The target is a carboxymuconolactone decarboxylase-like domain-containing protein from Actinomycetes.

Target sequence: MTASYETGERYLRGREVLASMNNDPDGLAFWRDVDPDVGPELDRLLGEHCFGDIWAGDGLDKRTRRIIVITTLANQNRMVQLHGHVKSALQQGFTKREILEIFRQLIAYAGFPTALSSVEVARNAFAEFDAETAAAETAAAEAAVQP

Starting minibinder: SFKFSEEQKELIRDFAYKIMKALMEAIDNVDELSATELLANADKYLSSAVDENSDEFDEIYEDVKKDNPDLTRDEFKRIIIEKAKKQLNTRLLV

In silico complex, binder last:
């Protein structure tokens, strides 16, 4: 079943934005499925507003928007979401040094506990990214030697 | 590369989603620092989740193999895990 918002321009743009950041928009189903009444509204708000309107906006570039989100999640101590955004930042071309510099900046404005907790999360995201990079290099090497 | 029908794509999506949800359930049952440690090992966890659901996995694999005779089981497992990881990425961004 396709709800009317799912074929709308704003929702489809949101799904395209997600896909462009190495995500699968089908993961929005996690929120759609939490409740038959509320879930579709959450899916719509995420697809249309969060990604389709805001992330797709031209007032700041994607890199700047990522830094704002990472800073916000670090200050809120949202470790799981912070992990996901740090990994996405690496996939989108941030270096590990640049990510750690964000947390270094937070020492001055949020204090050492916030910054150091965020470094611990980043270490885990770095490990995941490194593992994915290594796996991709192995797969490419195996494909290159196939007859 | 491999071609899946719309029905096969739905089966792949739903199975990938199932193993992604299994990982999210594990994440939700530990403290947040432990959760990020689980995420660092997502490939290992998802691989184990496929193995724990091998009957369902193999049923889908045999169906898609009919249209993709060169597709190995290991290649299909990697396809499932990769889709689950990308679904997980979407879940983690919000």
């Amino acid at each position: 079943m396709t709800a009317s918002y799912e074929t709308g321009e704003r929702y489809l743009r949101g799904r395209e934005v997600l896909a462009s950041m190495n995500n699968d928009p089908d993961g929005l189903a996690f929120w759609r499925d939490v409740d038959p009444d509320v879930g579709p509204e959450l899916d719509r708000l995420l697809g249309e507003h969060c990604f389709g309107d805001i992330w797709a906006g031209d007032g700041l570039d994607k890199r700047t928007r990522r830094i704002i989100v990472i800073t916000t999640l670090a200050n809120q101590n949202r470790m799981v979401q912070l992990h996901g955004h740090v990994k996405s930042a690496l996939q989108q071309g941030f270096t590990k040094r640049e990510i750690l510099e964000i947390f270094r900046q937070l020492i001055a404005y949020a204090g050492f506990p916030t910054a150091l907790s965020s470094v611990e999360v980043a270490r885990n995201a770095f490990a995941e990214f490194d593992a994915e990079t290594a796996a991709a290099e192995t797969a490419a090497a195996e494909a290159a030697v196939q007859p | 590369s491999f071609k899946f029908s719309e029905e096969q794509k739905e089966l792949i999506r739903d199975f990938a989603y199932k193993i992604m949800k299994a990982l999210m359930e594990a994440i939700d049952n530990v403290d947040e620092l432990s959760a990020t440690e689980l995420l660092a090992n997502a490939d290992k966890y998802l691989s184990s989740a496929v193995d724990e659901n091998s009957d369902e996995f193999d049923e889908i694999y045999e169906d898609v193999k009919k249209d993709n005779p060169d597709l190995t089981r290991d290649e299909f497992k990697r396809i499932i895990i990769e889709k689950a990881k990308k679904q997980l990425n979407t879940r983690l961004l919000v």

Every structure here, and every verdict on whether binding rises, falls or holds, is computed rather than measured.

Q: Can the T36V, A40G variant out-bind the starting design?

A: No, it is predicted to fall short. In the binder's second helix, Thr36 hydrogen-bonds to target Asn124. Valine is similar in size but has no hydroxyl, and it loses that bond and the contact with target His83. Gly40 also gives up alanine's packing against Asn124, so either edit could be responsible.

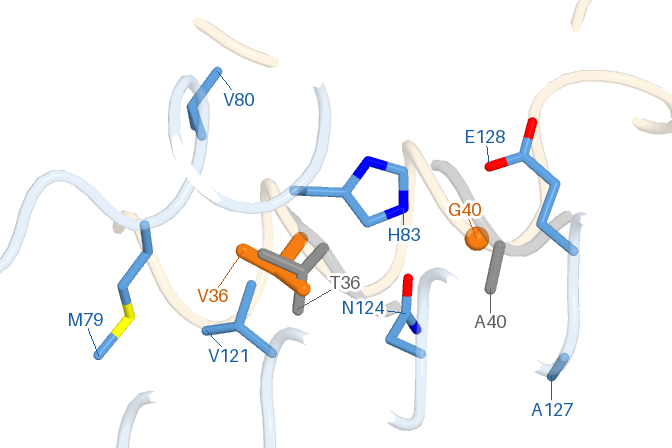
T36V and A40G near target Met79, His83 and Asn124, with old side chains gray, new ones orange and target residues blue. Each close-up shows one of several predicted models, with close polar atoms joined by dashes; only those that persist from model to model count as bonds in the text.

Q: Is the L33E, A40S, V94W variant better, worse or the same for binding?

A: Far worse, by prediction. The binder's terminal Val94 rests against target Trp31, Leu46 and Phe51. Tryptophan keeps these partners and adds Cys50, but in the second helix Glu33 finds no stable partner, Ser40 only grazes the target and Thr36 loses its hydrogen bond. The bulkier tail may unsettle that helix, though no edit is isolated.

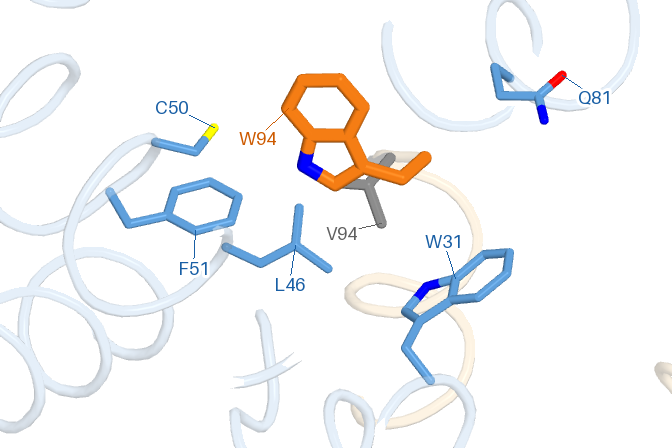
V94W beside target Trp31, Leu46, Cys50 and Phe51.

Q: Could L39K, A40Y and V94Q weaken the interaction?

A: Yes, a large loss is predicted. Binder Leu39 and Ala40 lay against target His83 and Asn124, and their replacements hold neither. Gln94 keeps Leu46 but leaves the target's Trp31 and Phe51, plausibly because a polar amide suits aromatic surroundings less well than valine does.

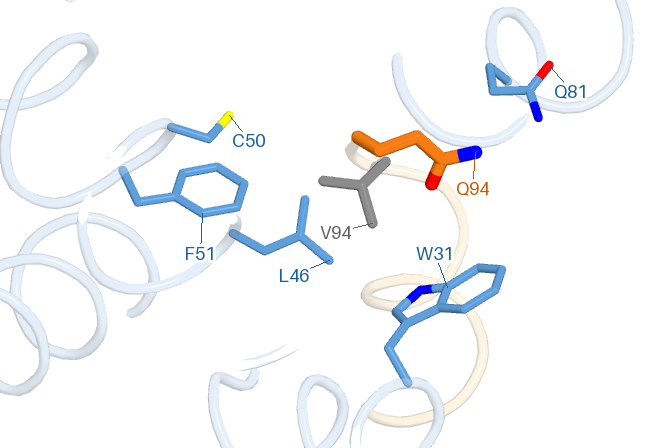
V94Q beside target Trp31, Leu46 and Phe51.

Q: Can L33G, D74K and K85T together improve on the starting design?

A: Yes, they are predicted to, and this variant becomes the current lead. In the binder's third helix, Asp74 had no regular partner, whereas Lys74 forms a salt bridge with target Glu142. Thr85 gives up lysine's bridge to target Glu132, and position 33 remains marginal. The charge reversal is an appealing explanation, but the credit is shared.

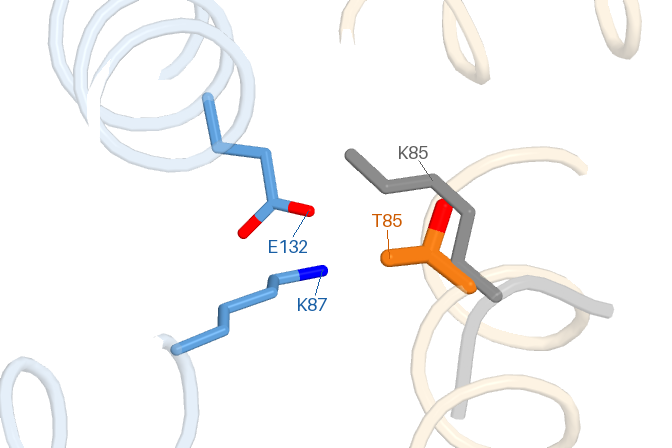
K85T near target Lys87 and Glu132.

Q: Does A35V, T36Y, L39Q bind better than the current lead, worse or the same?

A: Worse, in the model. Tyr36 merely brushes target Asn124, Gln39 leaves target His83 and Val35 has no lasting contact. Binder Glu32 also lets go of target Met79. Larger side chains may keep the second helix from sitting close.

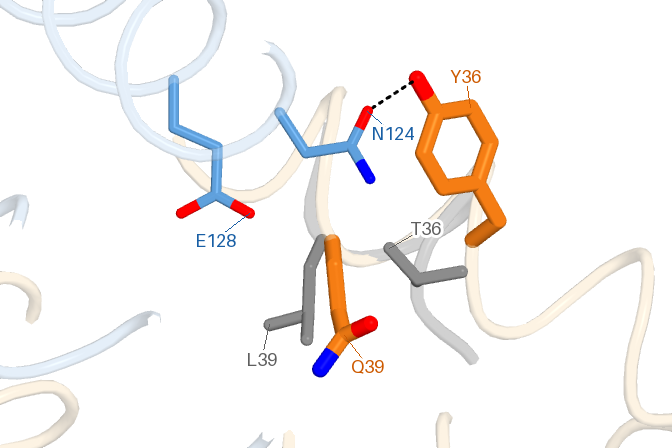
T36Y and L39Q near target Asn124 and Glu128, with the old binder laid onto the new pose.

Q: Might D28L, D43L and K83N loosen the binder's hold?

A: Yes, the prediction is far worse, and the variant cannot be placed reliably on the target. Binder Asp28 and Asp43 were peripheral, but Lys83, in the third helix, bridged target Asp24 and Asp26. Neutral asparagine cannot form salt bridges, which makes K83N a suspect, although there are no dependable new contacts to check.

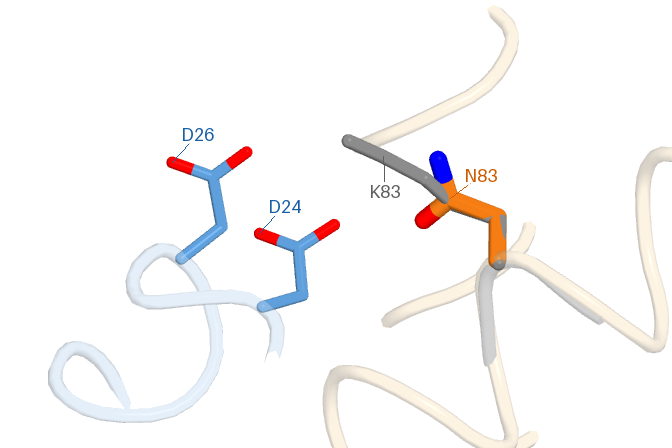
K83N near target Asp24 and Asp26, with the variant laid onto the earlier design's pose.

Q: Can the K86Y, L92R variant out-bind the current lead?

A: No, it is computed to fall far short. Binder Tyr86 keeps the backbone hydrogen bond to target Asp24. Where Leu92 simply rested on target Gly84, arginine also reaches His83 and Glu128, but brings its positive charge close to the target's Lys87. Binder Thr36 loses its hydrogen bond, so the new contacts may come at the second helix's expense.

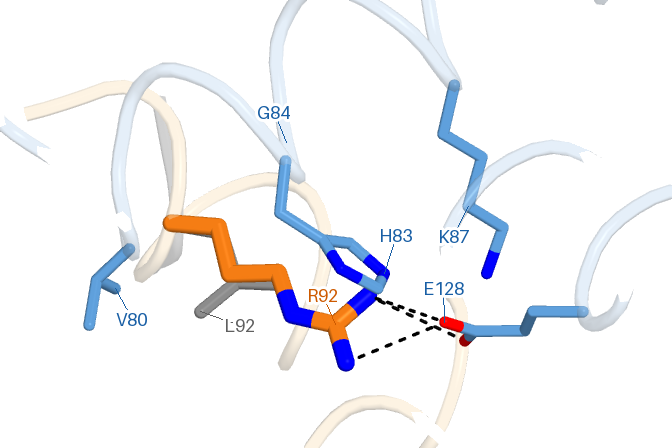
L92R among target His83, Gly84, Lys87 and Glu128.

Q: Are E37M and K83L better, worse or neutral for binding?

A: Much worse, as modelled. Binder position 37 hardly reaches target Asn124 in either form, while Leu83 loses the salt bridges to target Asp24 and Asp26. Both variants that remove this charge fare badly, suggesting that the acidic pair needs a positive partner.

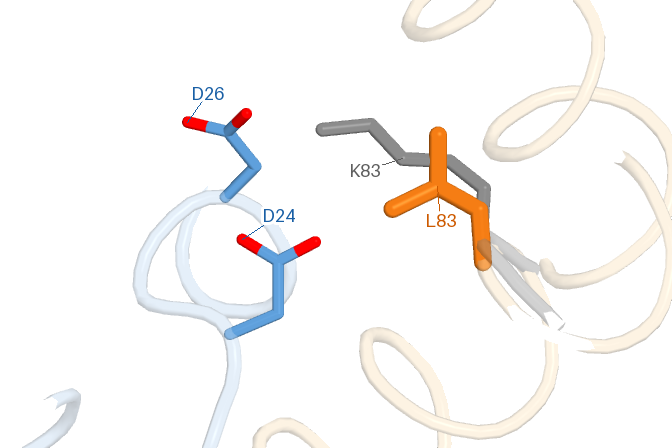
K83L beside target Asp24 and Asp26.

Q: Could G33L and D43R weaken the interaction?

A: Unlikely; they are predicted to strengthen it, and the variant becomes the current lead. Binder Asp43 only skimmed target Ala131, but Arg43 lies against Glu132 and Ala135, where its length and positive charge plausibly suit an acidic helix. The restored Leu33 makes little contact, yet may help by stabilizing the second helix better than glycine.

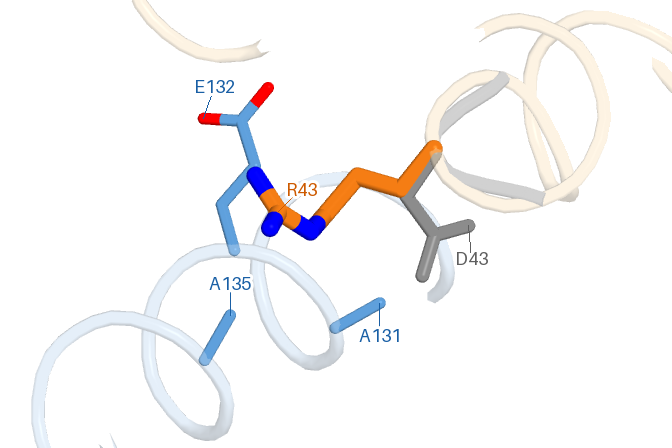
D43R near target Ala131, Glu132 and Ala135.

Q: Can R13K, T36V and Q87M beat the current lead?

A: No, weaker binding is expected. Binder Lys13 still meets target Asp26, and Met87 keeps glutamine's contacts with Asp24, Asp26 and Gly27. Val36, however, loses the hydrogen bond to target Asn124 and the packing against His83 and Val121, making it the likeliest cause.

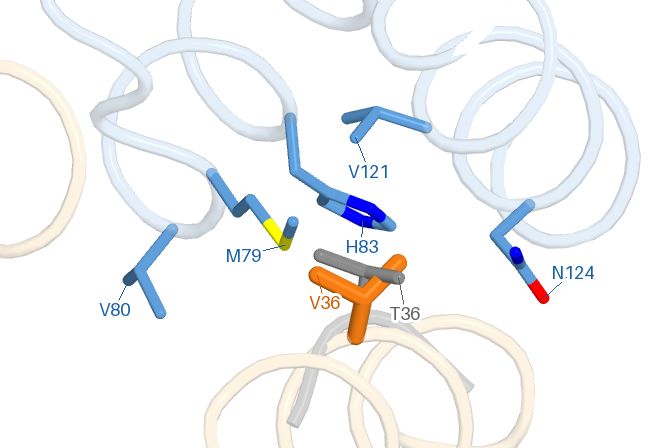
T36V near target Met79, His83, Val121 and Asn124.

Q: Where does I27V, N89D, R91A stand: better, worse or the same?

A: Worse, by prediction. Binder Val27 gains contact with target Val80, and Asp89 trades a hydrogen bond to target Asn22 for a salt bridge with Lys87. Arg91 lay along target Phe30 and Trp31, whereas alanine packs only against Phe30 and reaches Trp31 through a backbone bond. Losing that long side chain probably leaves the rings less covered.

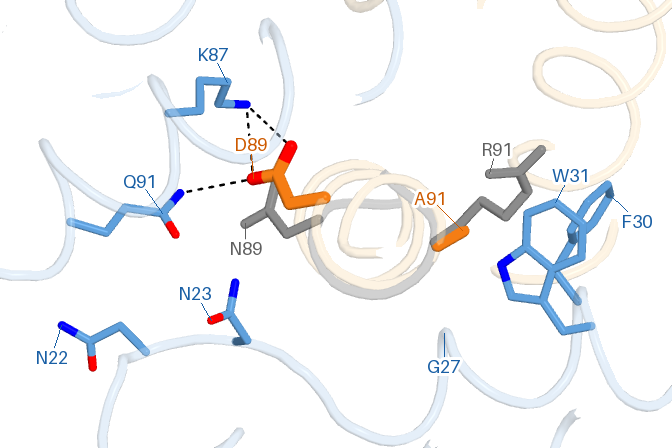
N89D and R91A near target Asn22, Phe30, Trp31 and Lys87.

Q: Could K83R and N89Y cost binding strength?

A: Yes, a loss is predicted. Binder Arg83 preserves the bridges to target Asp24 and Asp26. Tyr89 abandons target Asn22 and Asn23 to hydrogen-bond with His83 and Glu128. That shift is the more visible change, though arginine may also fit less well than lysine.

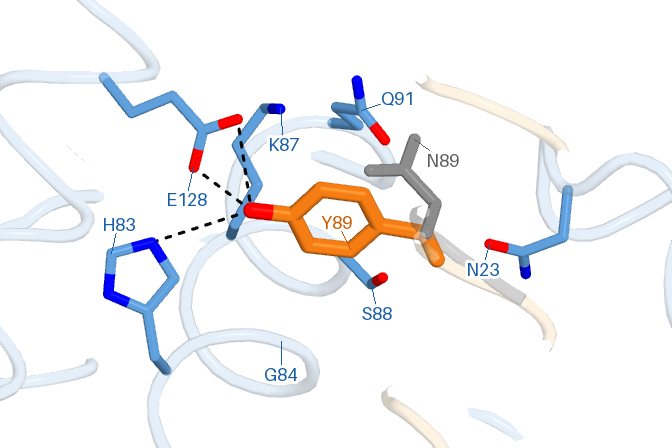
N89Y among target Asn23, His83, Lys87 and Glu128.

Q: Can the A40G, Q87M variant out-bind the current lead?

A: No, the prediction is roughly a tie, and the current lead stays. Binder Gly40 loosens contact with target Asn124, while Met87 retains Asp24, Asp26 and Gly27. Each edit earlier accompanied T36V, so their tolerance here points to the threonine's removal as the cause of those losses.

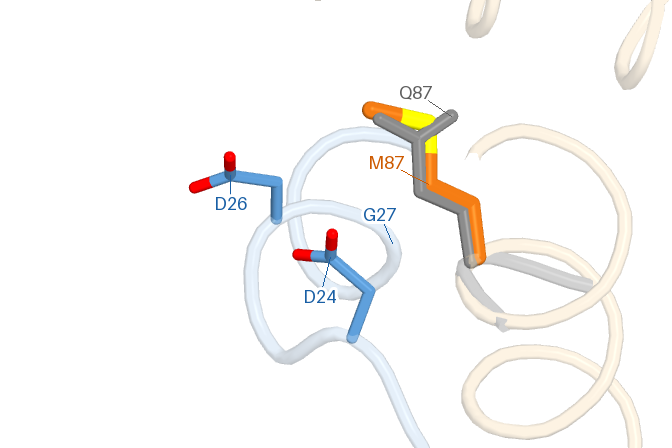
Q87M beside target Asp24, Asp26 and Gly27.

Q: Is E37D, V94L better, worse or the same for binding?

A: Worse, as computed. Binder Asp37 is as marginal as glutamate was, and Leu94 touches the same target Trp31, Leu46 and Phe51 as valine. The contacts do not explain this loss.

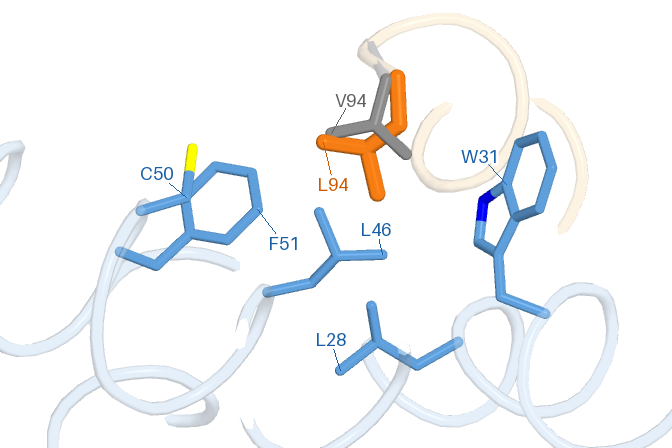
V94L beside target Trp31, Leu46 and Phe51.

Q: Might E7K and K86R weaken the interaction?

A: Unlikely; predicted binding stays similar, and neither edit is kept. Binder position 7, in the first helix, stays off the interface. Arg86 adds contact with target Asn22 and keeps the bond to Asp24, which runs between backbones and so needs no particular side chain.

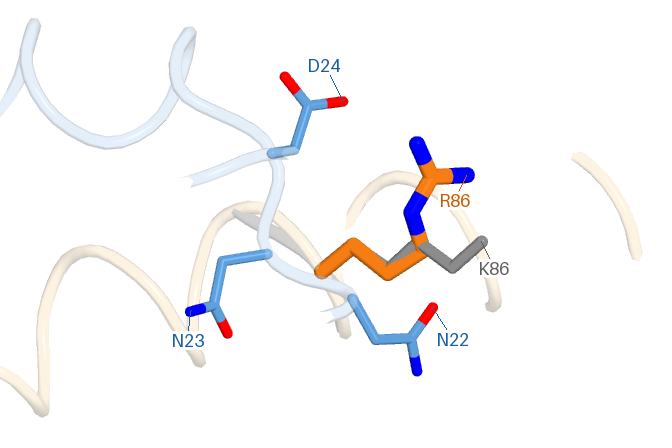
K86R near target Asn22, Asn23 and Asp24.

Q: Can K86R with N89D surpass the current lead?

A: No, they are predicted to about match it, and are not kept. Binder Arg86 bridges to target Glu132 but approaches Lys87, while Asp89 bridges to Lys87 but nears Glu128 and Glu132. Attraction and repulsion may cancel. Since N89D is tolerated here, the earlier loss with it more likely came from R91A or I27V.

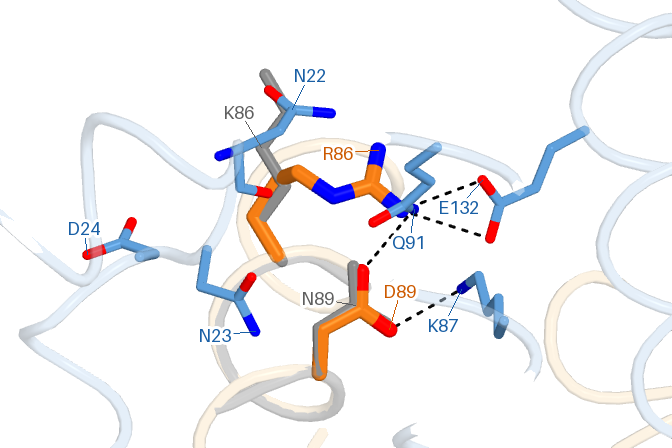
K86R and N89D near target Asp24, Lys87 and Glu132.

The best design overall carries D43R, D74K and K85T, with Leu33 restored. It is predicted to bind better than the start, with a confidently modelled interface.

Final sequence: SFKFSEEQKELIRDFAYKIMKALMEAIDNVDELSATELLANARKYLSSAVDENSDEFDEIYEDVKKDNPDLTRKEFKRIIIEKATKQLNTRLLV

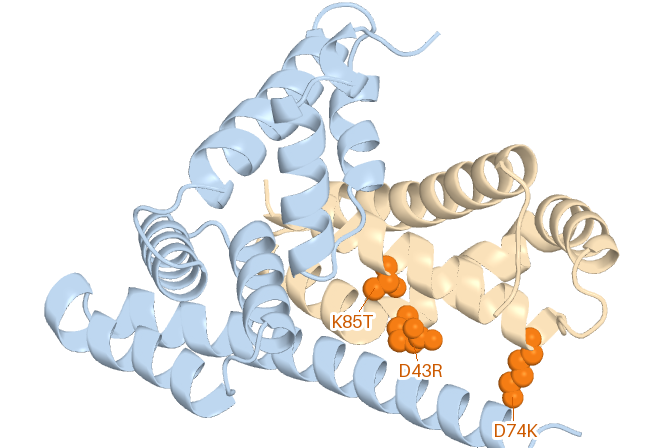
The final complex, with the target pale blue, the binder pale orange and side chains that differ from the start as orange spheres.

The predictions favor a binder that offers positive charge to this target's acidic patches: Lys83 for Asp24 and Asp26, Arg43 beside Glu132, and Lys74 with Arg78 for Glu142. They favor a compact second helix, with Thr36 supplying a hydroxyl to target Asn124 and Leu39 resting on His83.

Binder Tyr17, Met24 and the long Arg91 cover target Phe30, with Arg91 also reaching Trp31. Thr90, Leu92 and Leu93 add packing, and a small hydrophobic Val94 sits among target Trp31, Leu46 and Phe51. Positions 40 and 87 appear to accept glycine and methionine, and position 86 arginine.

Since edits always came in groups, single-position lessons remain inferences. On that basis, the predictions advise against neutralizing position 83, replacing Thr36, shortening Arg91, or putting polar residues at 39 and larger ones at 89, 92 or 94.